# Fitting a helical minibinder to a Bdellovibrio DUF1440 protein

The surface this binder covers is largely helical: a long stretch of aromatic and methionine side chains, dotted with serine and threonine and bordered by loops carrying charged residues. It belongs to a DUF1440 domain-containing protein from an unclassified Bdellovibrio, and the sequence shown may be a single domain.

Target sequence: MNVLFRGFWASTMATSAMTFTLFESFKRLALRERKPLPPAQITRSLTDKLHLTHKTSSEIQQEATMINHFGYGAVCGIAYALLASKVPGNAALKGGLFGLGVWAASYYGLIPALKLQPQGRHMSPQRKLMMIGTHVVWGVSLAIAEDTLKRKGTQMLDARRRY

Starting binder, 76 residues: MPPKSENAEIIKEFKRFMKLQIKFNLFQLKFMKELIEEDAEENGDPEEAEELIKAMEDMSAVGVTPLKVAKSDDAI

Structure prediction before any mutation:
């Protein structure tokens, strides 16, 4: 399967798995730790910066959060698909490390640089562990899905089908 | 400190988000399936297309927990 379509679909499955894992983990937090999660906080910070928050319903905020959440996941998932073939080893291990890398780069680099949310090191230990764990789930799920798609229909959607 | 009514609202919003995610995934599955089927018609690879679509459908049906996703791939 073409690497872009493979990465896109794998990222969709990974981000979906991450979301469900995040929900289950969120329900196990202490009540005082059950604040809005980083994807929603990031989206709200963006609409606040654009002076649109008072004009957006909760439904519109949810749709924007989903677009941002899956869009960022898709960019990272395609990057994984492009790079993973160059690194030997177990797919789950590569994916888990990639997920940790994405978590670190996002929460200690990109998000603070854009001033969208406090850095990950300012997050409570309980919420931080939850976010680290869910990014590992994301990375492992991404890698397993990408590897499965790579092995099936190897020329499918490939512009290089010898013609 | 969030009151119990704020917590219930956050849970409700989270559940709505997951339902929206399911709709998004079904749309993407339909889109990808159509592209794969067209590619197979042009290039004569119906068995590969069927296997690939089945794998994508199985991922969609299983994939709400990391254990189910990992277990499914280990079986392969």
């Amino acid at each position: 399967m073409n690497v872009l379509f493979r990465g896109f679909w794998a990222s969709t499955m990974a981000t979906s798995a991450m979301t469900f894992t995040l929900f289950e983990s969120f329900k196990r937090l202490a009540l005082r730790e059950r604040k809005p999660l980083p994807p929603a906080q990031i989206t709200r910070s963006l609409t606040d910066k654009l002076h649109l928050t008072h004009k957006t319903s909760s439904e519109i905020q949810q749709e924007a959060t989903m677009i941002n959440h899956f869009g960022y996941g898709a960019v990272c998932g395609i990057a994984y698909a492009l790079l993973a073939s160059k690194v030997p080893g177990n797919a789950a291990l590569k994916g888990g490390l990639f997920g940790l890398g994405v978590w670190a780069a996002s929460y200690y680099g990109l998000i603070p640089a854009l001033k969208l949310q406090p850095q990950g090191r300012h997050m409570s230990p309980q919420r931080k562990l939850m976010m680290i764990g869910t990014h590992v789930v994301w990375g492992v799920s991404l890698a397993i899905a990408e590897d499965t798609l790579k092995r099936k229909g190897t020329q499918m959607l490939d512009a290089r089908r010898r013609y | 400190m969030p009151p119990k009514s704020e917590n219930a609202e956050i849970i409700k919003e989270f559940k709505r988000f997951m339902k929206l995610q399911i709709k998004f995934n079904l749309f993407q599955l339909k889109f990808m399936k159509e592209l794969i089927e067209e590619d197979a018609e042009e290039n004569g690879d119906p068995e590969e297309a069927e296997e690939l679509i089945k794998a994508m459908e199985d991922m969609s049906a299983v994939g709400v927990t990391p254990l189910k996703v990992a277990k499914s791939d280990d079986a392969i």

Every structure and outcome here is a computational prediction, not an assay result.

The binder lays two helices on this surface. Helix 1 runs from the target's F23 and F26, past S16 and T19, to F5 and L157. Helix 2 returns by the target's K152 and M13 toward F20. Each design applies script-chosen edits to the baseline, the best binder so far, and is compared with it. Edited positions always belong to the binder.

## 1. L29F + D73E

With L29F + D73E, the design ranks level with the baseline and is set aside. On helix 1, phenylalanine lies against target W9 as leucine does, adding aromatic bulk but no new partner. Loop position 73 has no persistent target contact with either acidic side chain.

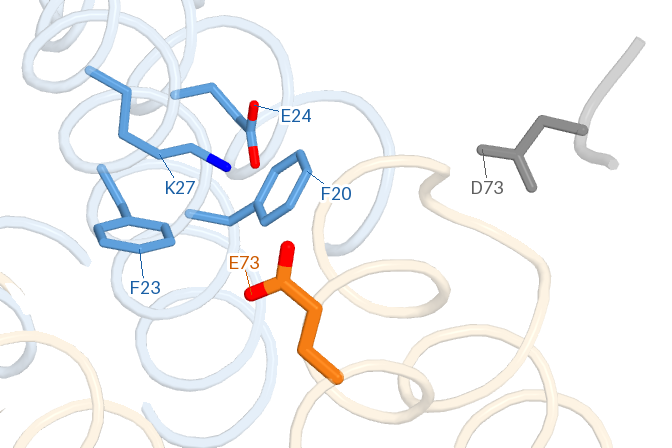
D73E near target F20, F23, E24 and K27, with the old binder overlaid on the new pose; old side chains are gray, new ones orange and target residues blue. Only one of the repeated predictions is pictured each time, with dashes for its possible hydrogen bonds; the text follows the consensus of the predictions, so the two can differ.

## 2. N43D + V64M

N43D + V64M brings no predicted change. At the end of helix 1, position 43 trades packing against target R161 for a backbone hydrogen bond, while the binder's D45 loses its salt bridge to that arginine. On helix 2, methionine gives up valine's contact with target F20. The baseline stays.

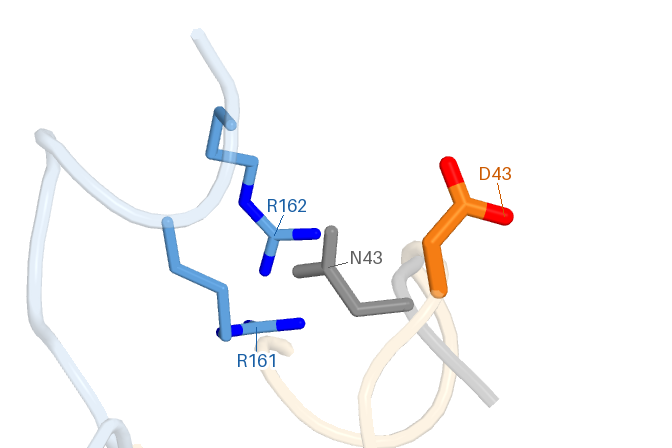
N43D beside target R161 and R162.

## 3. F14M + F17Y + M56L

The ranking holds steady with F14M + F17Y + M56L, so none is kept. Methionine at 14 retains target F23 and F26 but loses L22 and L37. Tyrosine at 17 exchanges target H69 for F23, and leucine at 56 exchanges target M1 for L149. The nonpolar contacts are mostly reshuffled.

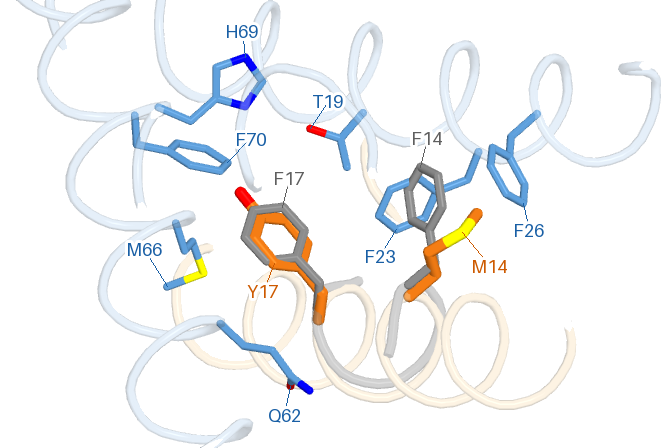
F17Y and F14M among target T19, F23, F26, M66 and H69.

## 4. K15H + L20H + D45E

K15H + L20H + D45E ties the baseline in silico and is dropped. Histidine at 15 still rests on target F23, and glutamate at 45 preserves the salt bridge to target R161. Histidine at 20 only grazes the target, where leucine packs against E63 and M66, suggesting that this packing is dispensable.

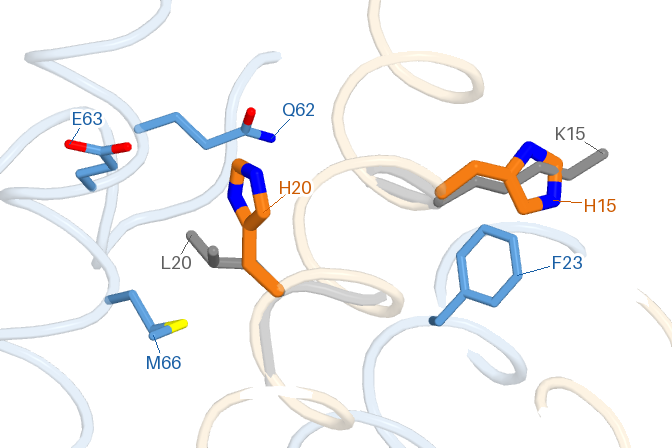
L20H and K15H with target F23, Q62, E63 and M66.

## 5. N7S + I11A

Neither a predicted gain nor a loss follows N7S + I11A. Early in helix 1, position 7 shifts from target L31 to R34, and alanine at 11 is too short to maintain isoleucine's packing on target F26. That contact appears to matter little here. The baseline is unchanged.

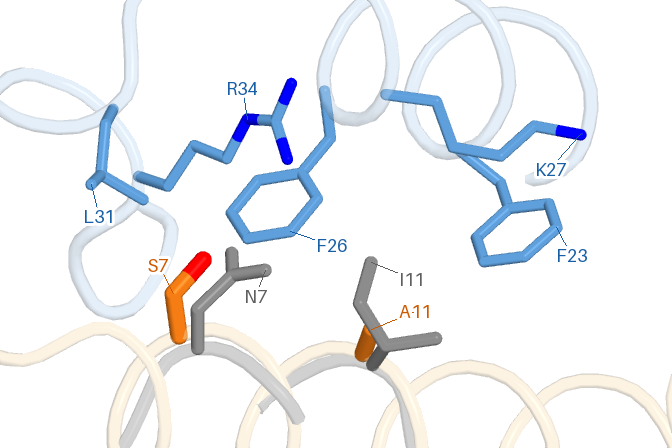
N7S and I11A near target F23, F26, L31 and R34.

## 6. F14W + N43E + L52M

F14W + N43E + L52M ranks about the same and is not adopted. The larger ring at 14 reaches target T19 but leaves L22 and F26. Glutamate at 43 loses target R161, whereas flexible methionine at 52 adds target L149 to leucine's contacts. These changes may offset one another.

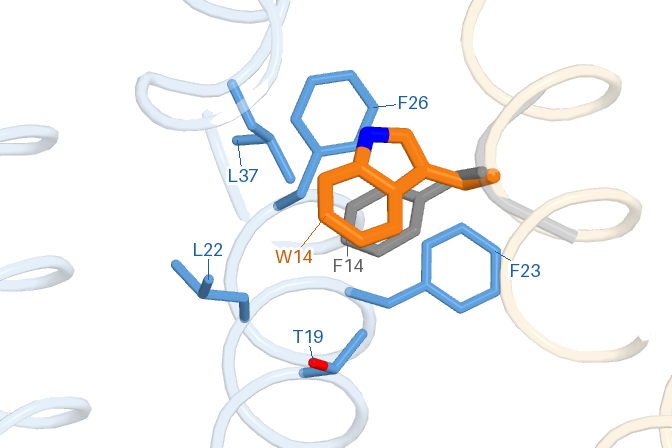
F14W among target T19, L22, F23, F26 and L37.

## 7. P2F + F24A

P2F + F24A makes no evident difference in silico, and the baseline stands. In the binder's opening loop, position 2 moves from target R32 to K35. Alanine at 24 largely vacates the ring's place against target M66 and F70; the contacts do not explain why this is tolerated.

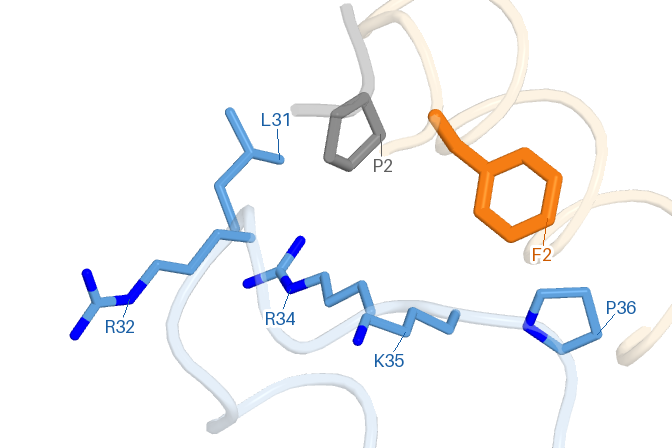
P2F near target R32, R34 and K35.

## 8. I10M + F17Y + S60A

I10M + F17Y + S60A outperforms the baseline in silico and replaces it. Methionine at 10 keeps target F26 and K35 and extends to R34. Tyrosine at 17 swaps target H69 for Q62, a polar neighbor suited to its hydroxyl. Alanine at 60, a good helix former, settles against target W9, which serine only brushes. The binder's R16 also gains a salt bridge to target E63. No edit can be credited alone, and F17Y also appears in the neutral design 3.

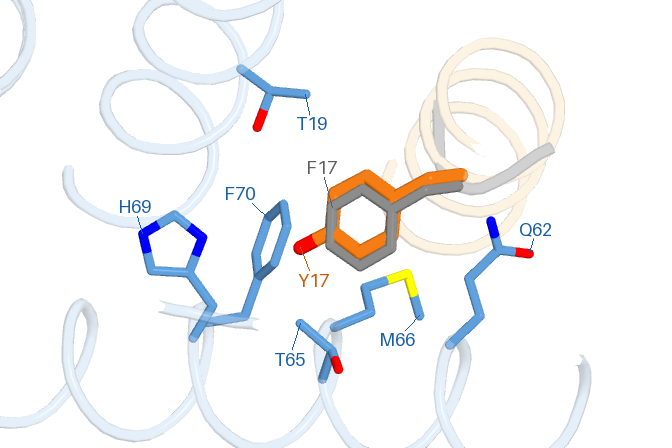
F17Y among target T19, Q62, T65, M66 and H69.

## 9. E6R + M59Q

E6R + M59Q yields a predicted gain, and both edits enter the baseline. On helix 2, glutamine at 59 preserves most of methionine's packing while hydrogen bonding to target W9 and the backbone of A145. An amide that can both donate and accept hydrogen bonds plausibly suits this partly polar niche. Position 6 has no lasting target contact before or after, though its charge reversal could contribute.

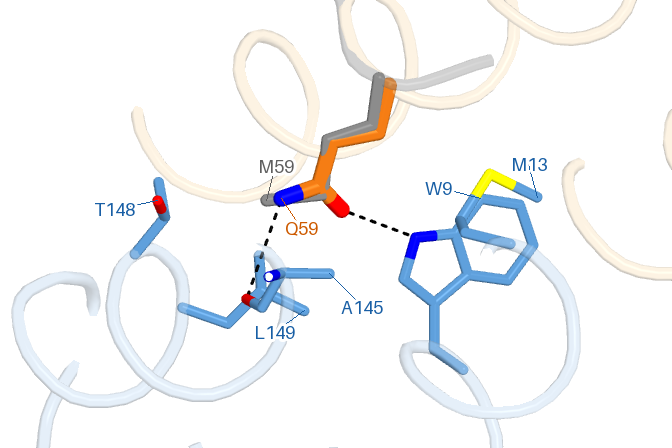
M59Q with target W9, M13, A145, T148 and L149.

## 10. M10Y + L20I + N25V

The design carrying M10Y + L20I + N25V ranks worse and is discarded. Tyrosine at 10 adds a hydrogen bond to the backbone of target R34, but the neighboring binder residue I11 loses target F23 and F26. Isoleucine at 20 keeps leucine's partners. Valine at 25 touches target M13 but cannot reproduce asparagine's hydrogen bond to S16. Either that lost bond or crowding by the tyrosine could be responsible.

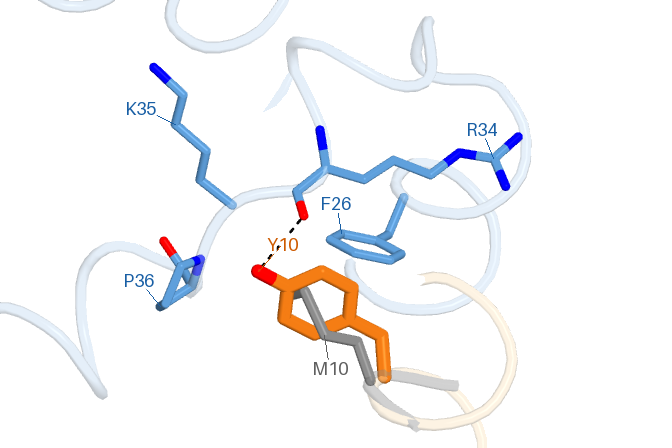
M10Y against target F26, R34, K35 and P36.

## 11. A49T + M56V

A49T + M56V underperforms in silico, leaving the baseline in place. Both helix 2 positions keep their relationships: 49 skims target M156 and 56 packs against target W9. Elsewhere, the binder's Q28 loses its hydrogen bond to target T12. Threonine and valine are beta-branched and less favorable in helices than the residues they replace, so the cost may lie in helix stability.

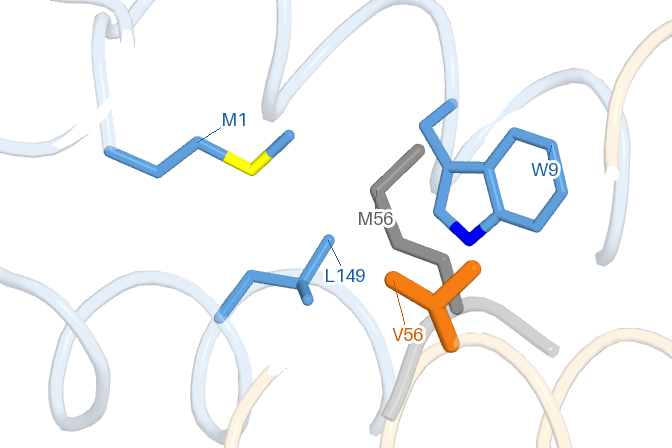
M56V near target M1, W9 and L149.

## 12. I11T + Y17D + E51K

I11T + Y17D + E51K produces a large predicted loss and is rejected. Threonine at 11 gives up packing on target F23 and F26. Aspartate at 17 abandons tyrosine's contacts with target T19, T65 and M66 and scarcely reaches Q62. Position 51 remains at the fringe of target K152, now with the same charge. Since alanine at 11 is tolerated in design 5, the charges are likelier culprits, particularly an acid facing a largely nonpolar patch.

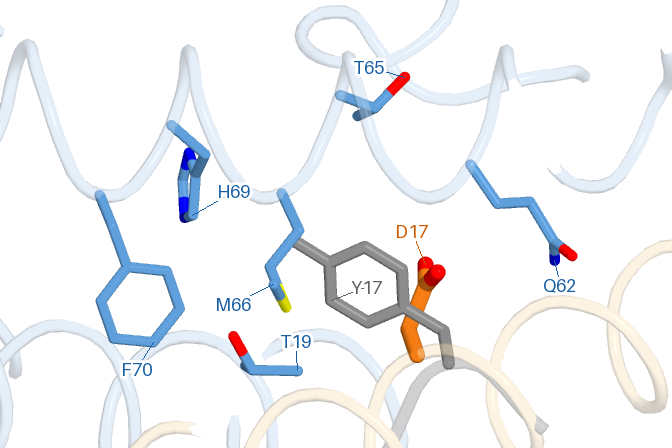
Y17D with target T19, Q62, T65 and M66.

## 13. K15Y + Q21M + I36L

K15Y + Q21M + I36L ranks alongside the baseline and goes no further. Tyrosine at 15 still meets target F23, and leucine at 36 still meets target M156 and L157. Methionine at 21 sacrifices glutamine's hydrogen bonds to target S16 and T19 but adds packing on F20, perhaps an even exchange.

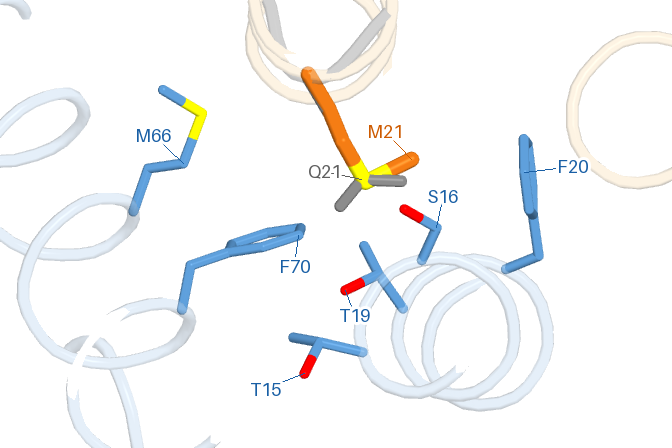
Q21M among target S16, T19, F20 and F70.

## 14. P3D + P66L

With P3D + P66L the design ranks better, becoming the baseline. At the start of helix 1, aspartate reaches target R32, where proline has no regular partner; an acid suits both a helix's N-terminus and a basic neighborhood. Leucine at 66 keeps the contact with target F20 and restores the backbone NH that proline lacks, which may steady helix 2. Their separate contributions are unknown.

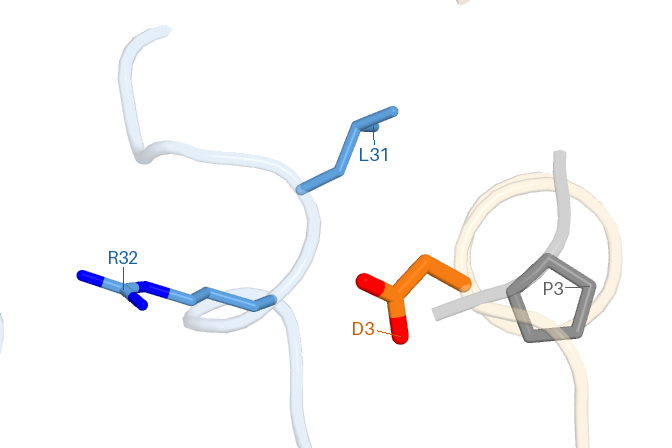
P3D beside target L31 and R32.

## 15. R6W + F14W

R6W + F14W gives a predicted loss, so neither is retained. In the current baseline, the binder's R6 hydrogen bonds to the backbone of target L31, R32 and R34. Tryptophan keeps only the R34 bond and packs on target P36 instead of K35. Position 14 keeps all its partners. Given that F14W is tolerated in design 6, losing arginine's network is the likelier cause.

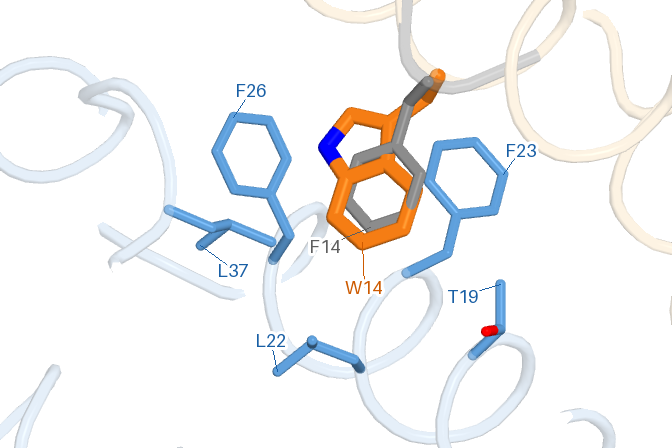
F14W with target L22, F23, F26 and L37.

## 16. N7S + Q21E + G63I

N7S + Q21E + G63I outperforms in silico, and all three edits carry forward. Serine at 7 preserves the hydrogen bond to target R34. Glutamate at 21 bonds to target S16 and T19, replacing glutamine's bonds to T15 and T19, and packs on M66 and F70; hydroxyls make good partners for a carboxylate. On helix 2, isoleucine at 63 reaches target M13 and A17, where glycine offers no side chain. N7S belongs to the neutral design 5, so the other two edits seem likelier contributors.

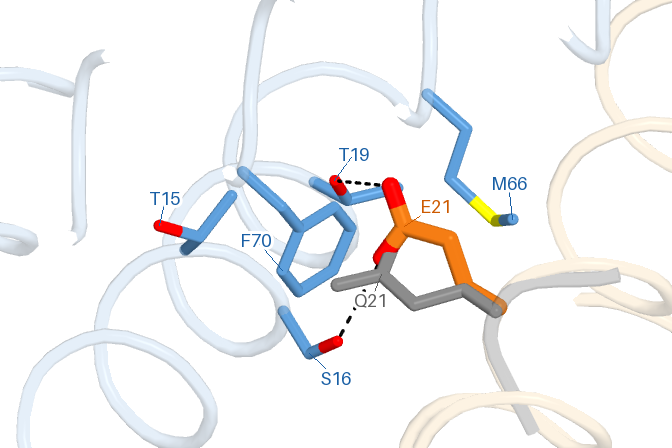
Q21E among target T15, S16, T19, M66 and F70.

## 17. F24Y + M32F + A60Y

The predicted ranking is unmoved by F24Y + M32F + A60Y, and the baseline remains. Tyrosine at 24 adds target T12, and phenylalanine at 32 adds target M1 and F8 to F5 and W9. Tyrosine at 60 keeps target W9 but loses M13. Extra aromatic contact does not automatically improve a design.

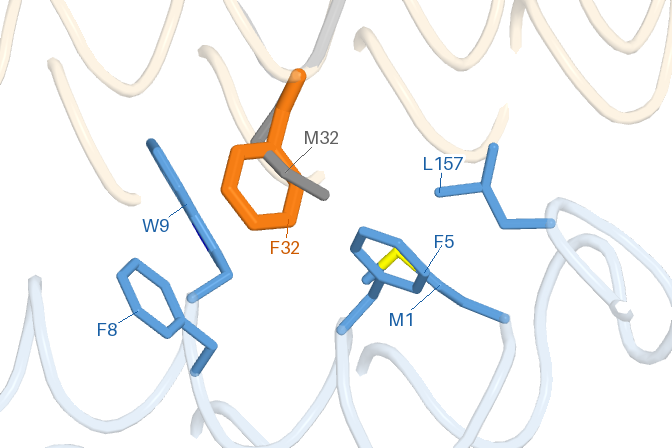
M32F near target M1, F5, F8 and W9.

## 18. Y17N + F24W + L29I

Y17N + F24W + L29I performs on a par with the baseline in silico and is not kept. Positions 24 and 29 retain their partners, target M66 and F70 for the first and W9 for the second. Asparagine at 17 loses nearly all of tyrosine's packing. Losing the ring alone therefore seems insufficient to explain design 12, which points again toward its charges.

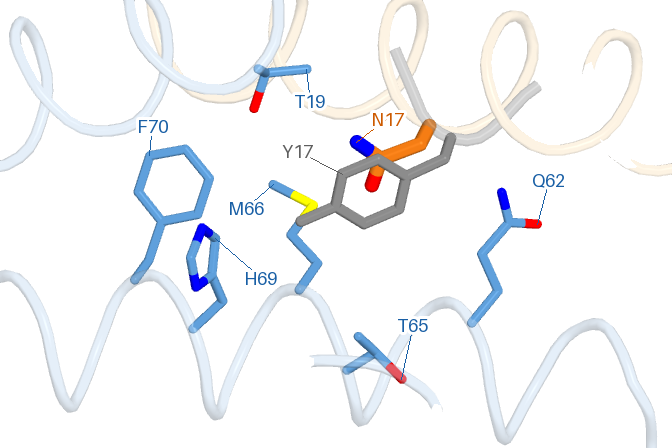
Y17N near target T19, Q62, T65 and M66.

## 19. D45N + M56L

D45N + M56L leaves the ranking essentially unchanged and is passed over. In the loop between the helices, neutral asparagine forfeits the salt bridge to target R161 and touches M156 instead. Leucine at 56 matches methionine's packing on target W9 and L149. Its tolerance here and in design 3 fits the idea that beta-branching hurts design 11.

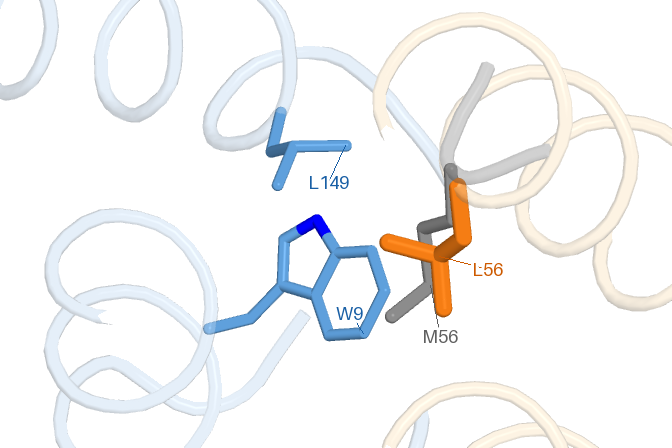
M56L against target W9 and L149.

## The resulting binder

Design 16 is the overall best. It ranks far better than the starting binder and has a confidently predicted interface, combining P3D + E6R + N7S + I10M + F17Y + Q21E + M59Q + S60A + G63I + P66L.

Final sequence: MPDKSRSAEMIKEFKRYMKLEIKFNLFQLKFMKELIEEDAEENGDPEEAEELIKAMEDQAAVIVTLLKVAKSDDAI

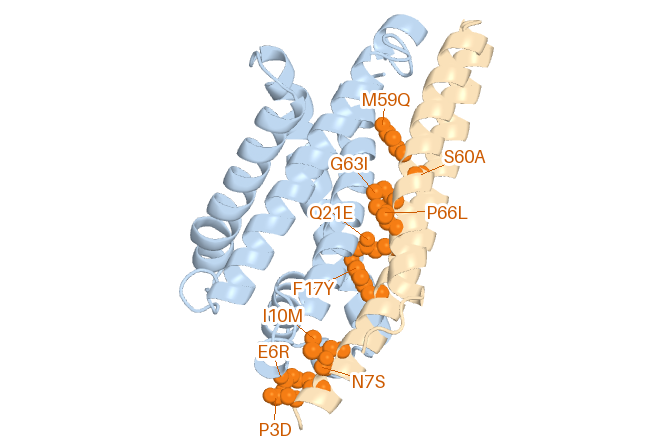
The final complex, with the target pale blue, the binder pale orange and side chains that differ from the start as orange spheres.

## What the predictions favor against this target

The predictions favor continuous nonpolar coverage with well-placed polar partners, although grouped edits leave individual contributions uncertain. On helix 1, binder M10 and F14 cover the patch around target F26, Y17 and F24 cover target M66, and L29 and M32 meet target W9. Helix 2 favors moderate aliphatic side chains: methionine or leucine at 56, alanine at 60, isoleucine at 63 and leucine at 66, spanning target W9, M13, A17 and F20.

The favored polar residues are binder D3 and R6 by the target's L31–R34 stretch, E21 and N25 at target S16, Q28 at target T12, and Q59 at target W9. Binder D39 and D45 pair with target R161, though the D45 bridge appears expendable.

The predictions argue against combining an acid at 17 with threonine at 11 and lysine at 51, the most damaging set of edits. They also suggest avoiding beta-branched residues at 49 and 56, and replacements that remove hydrogen bonds at 6 or 25. Larger rings at 14, 24, 29, 32 or 60 bring no predicted gain in the combinations tried.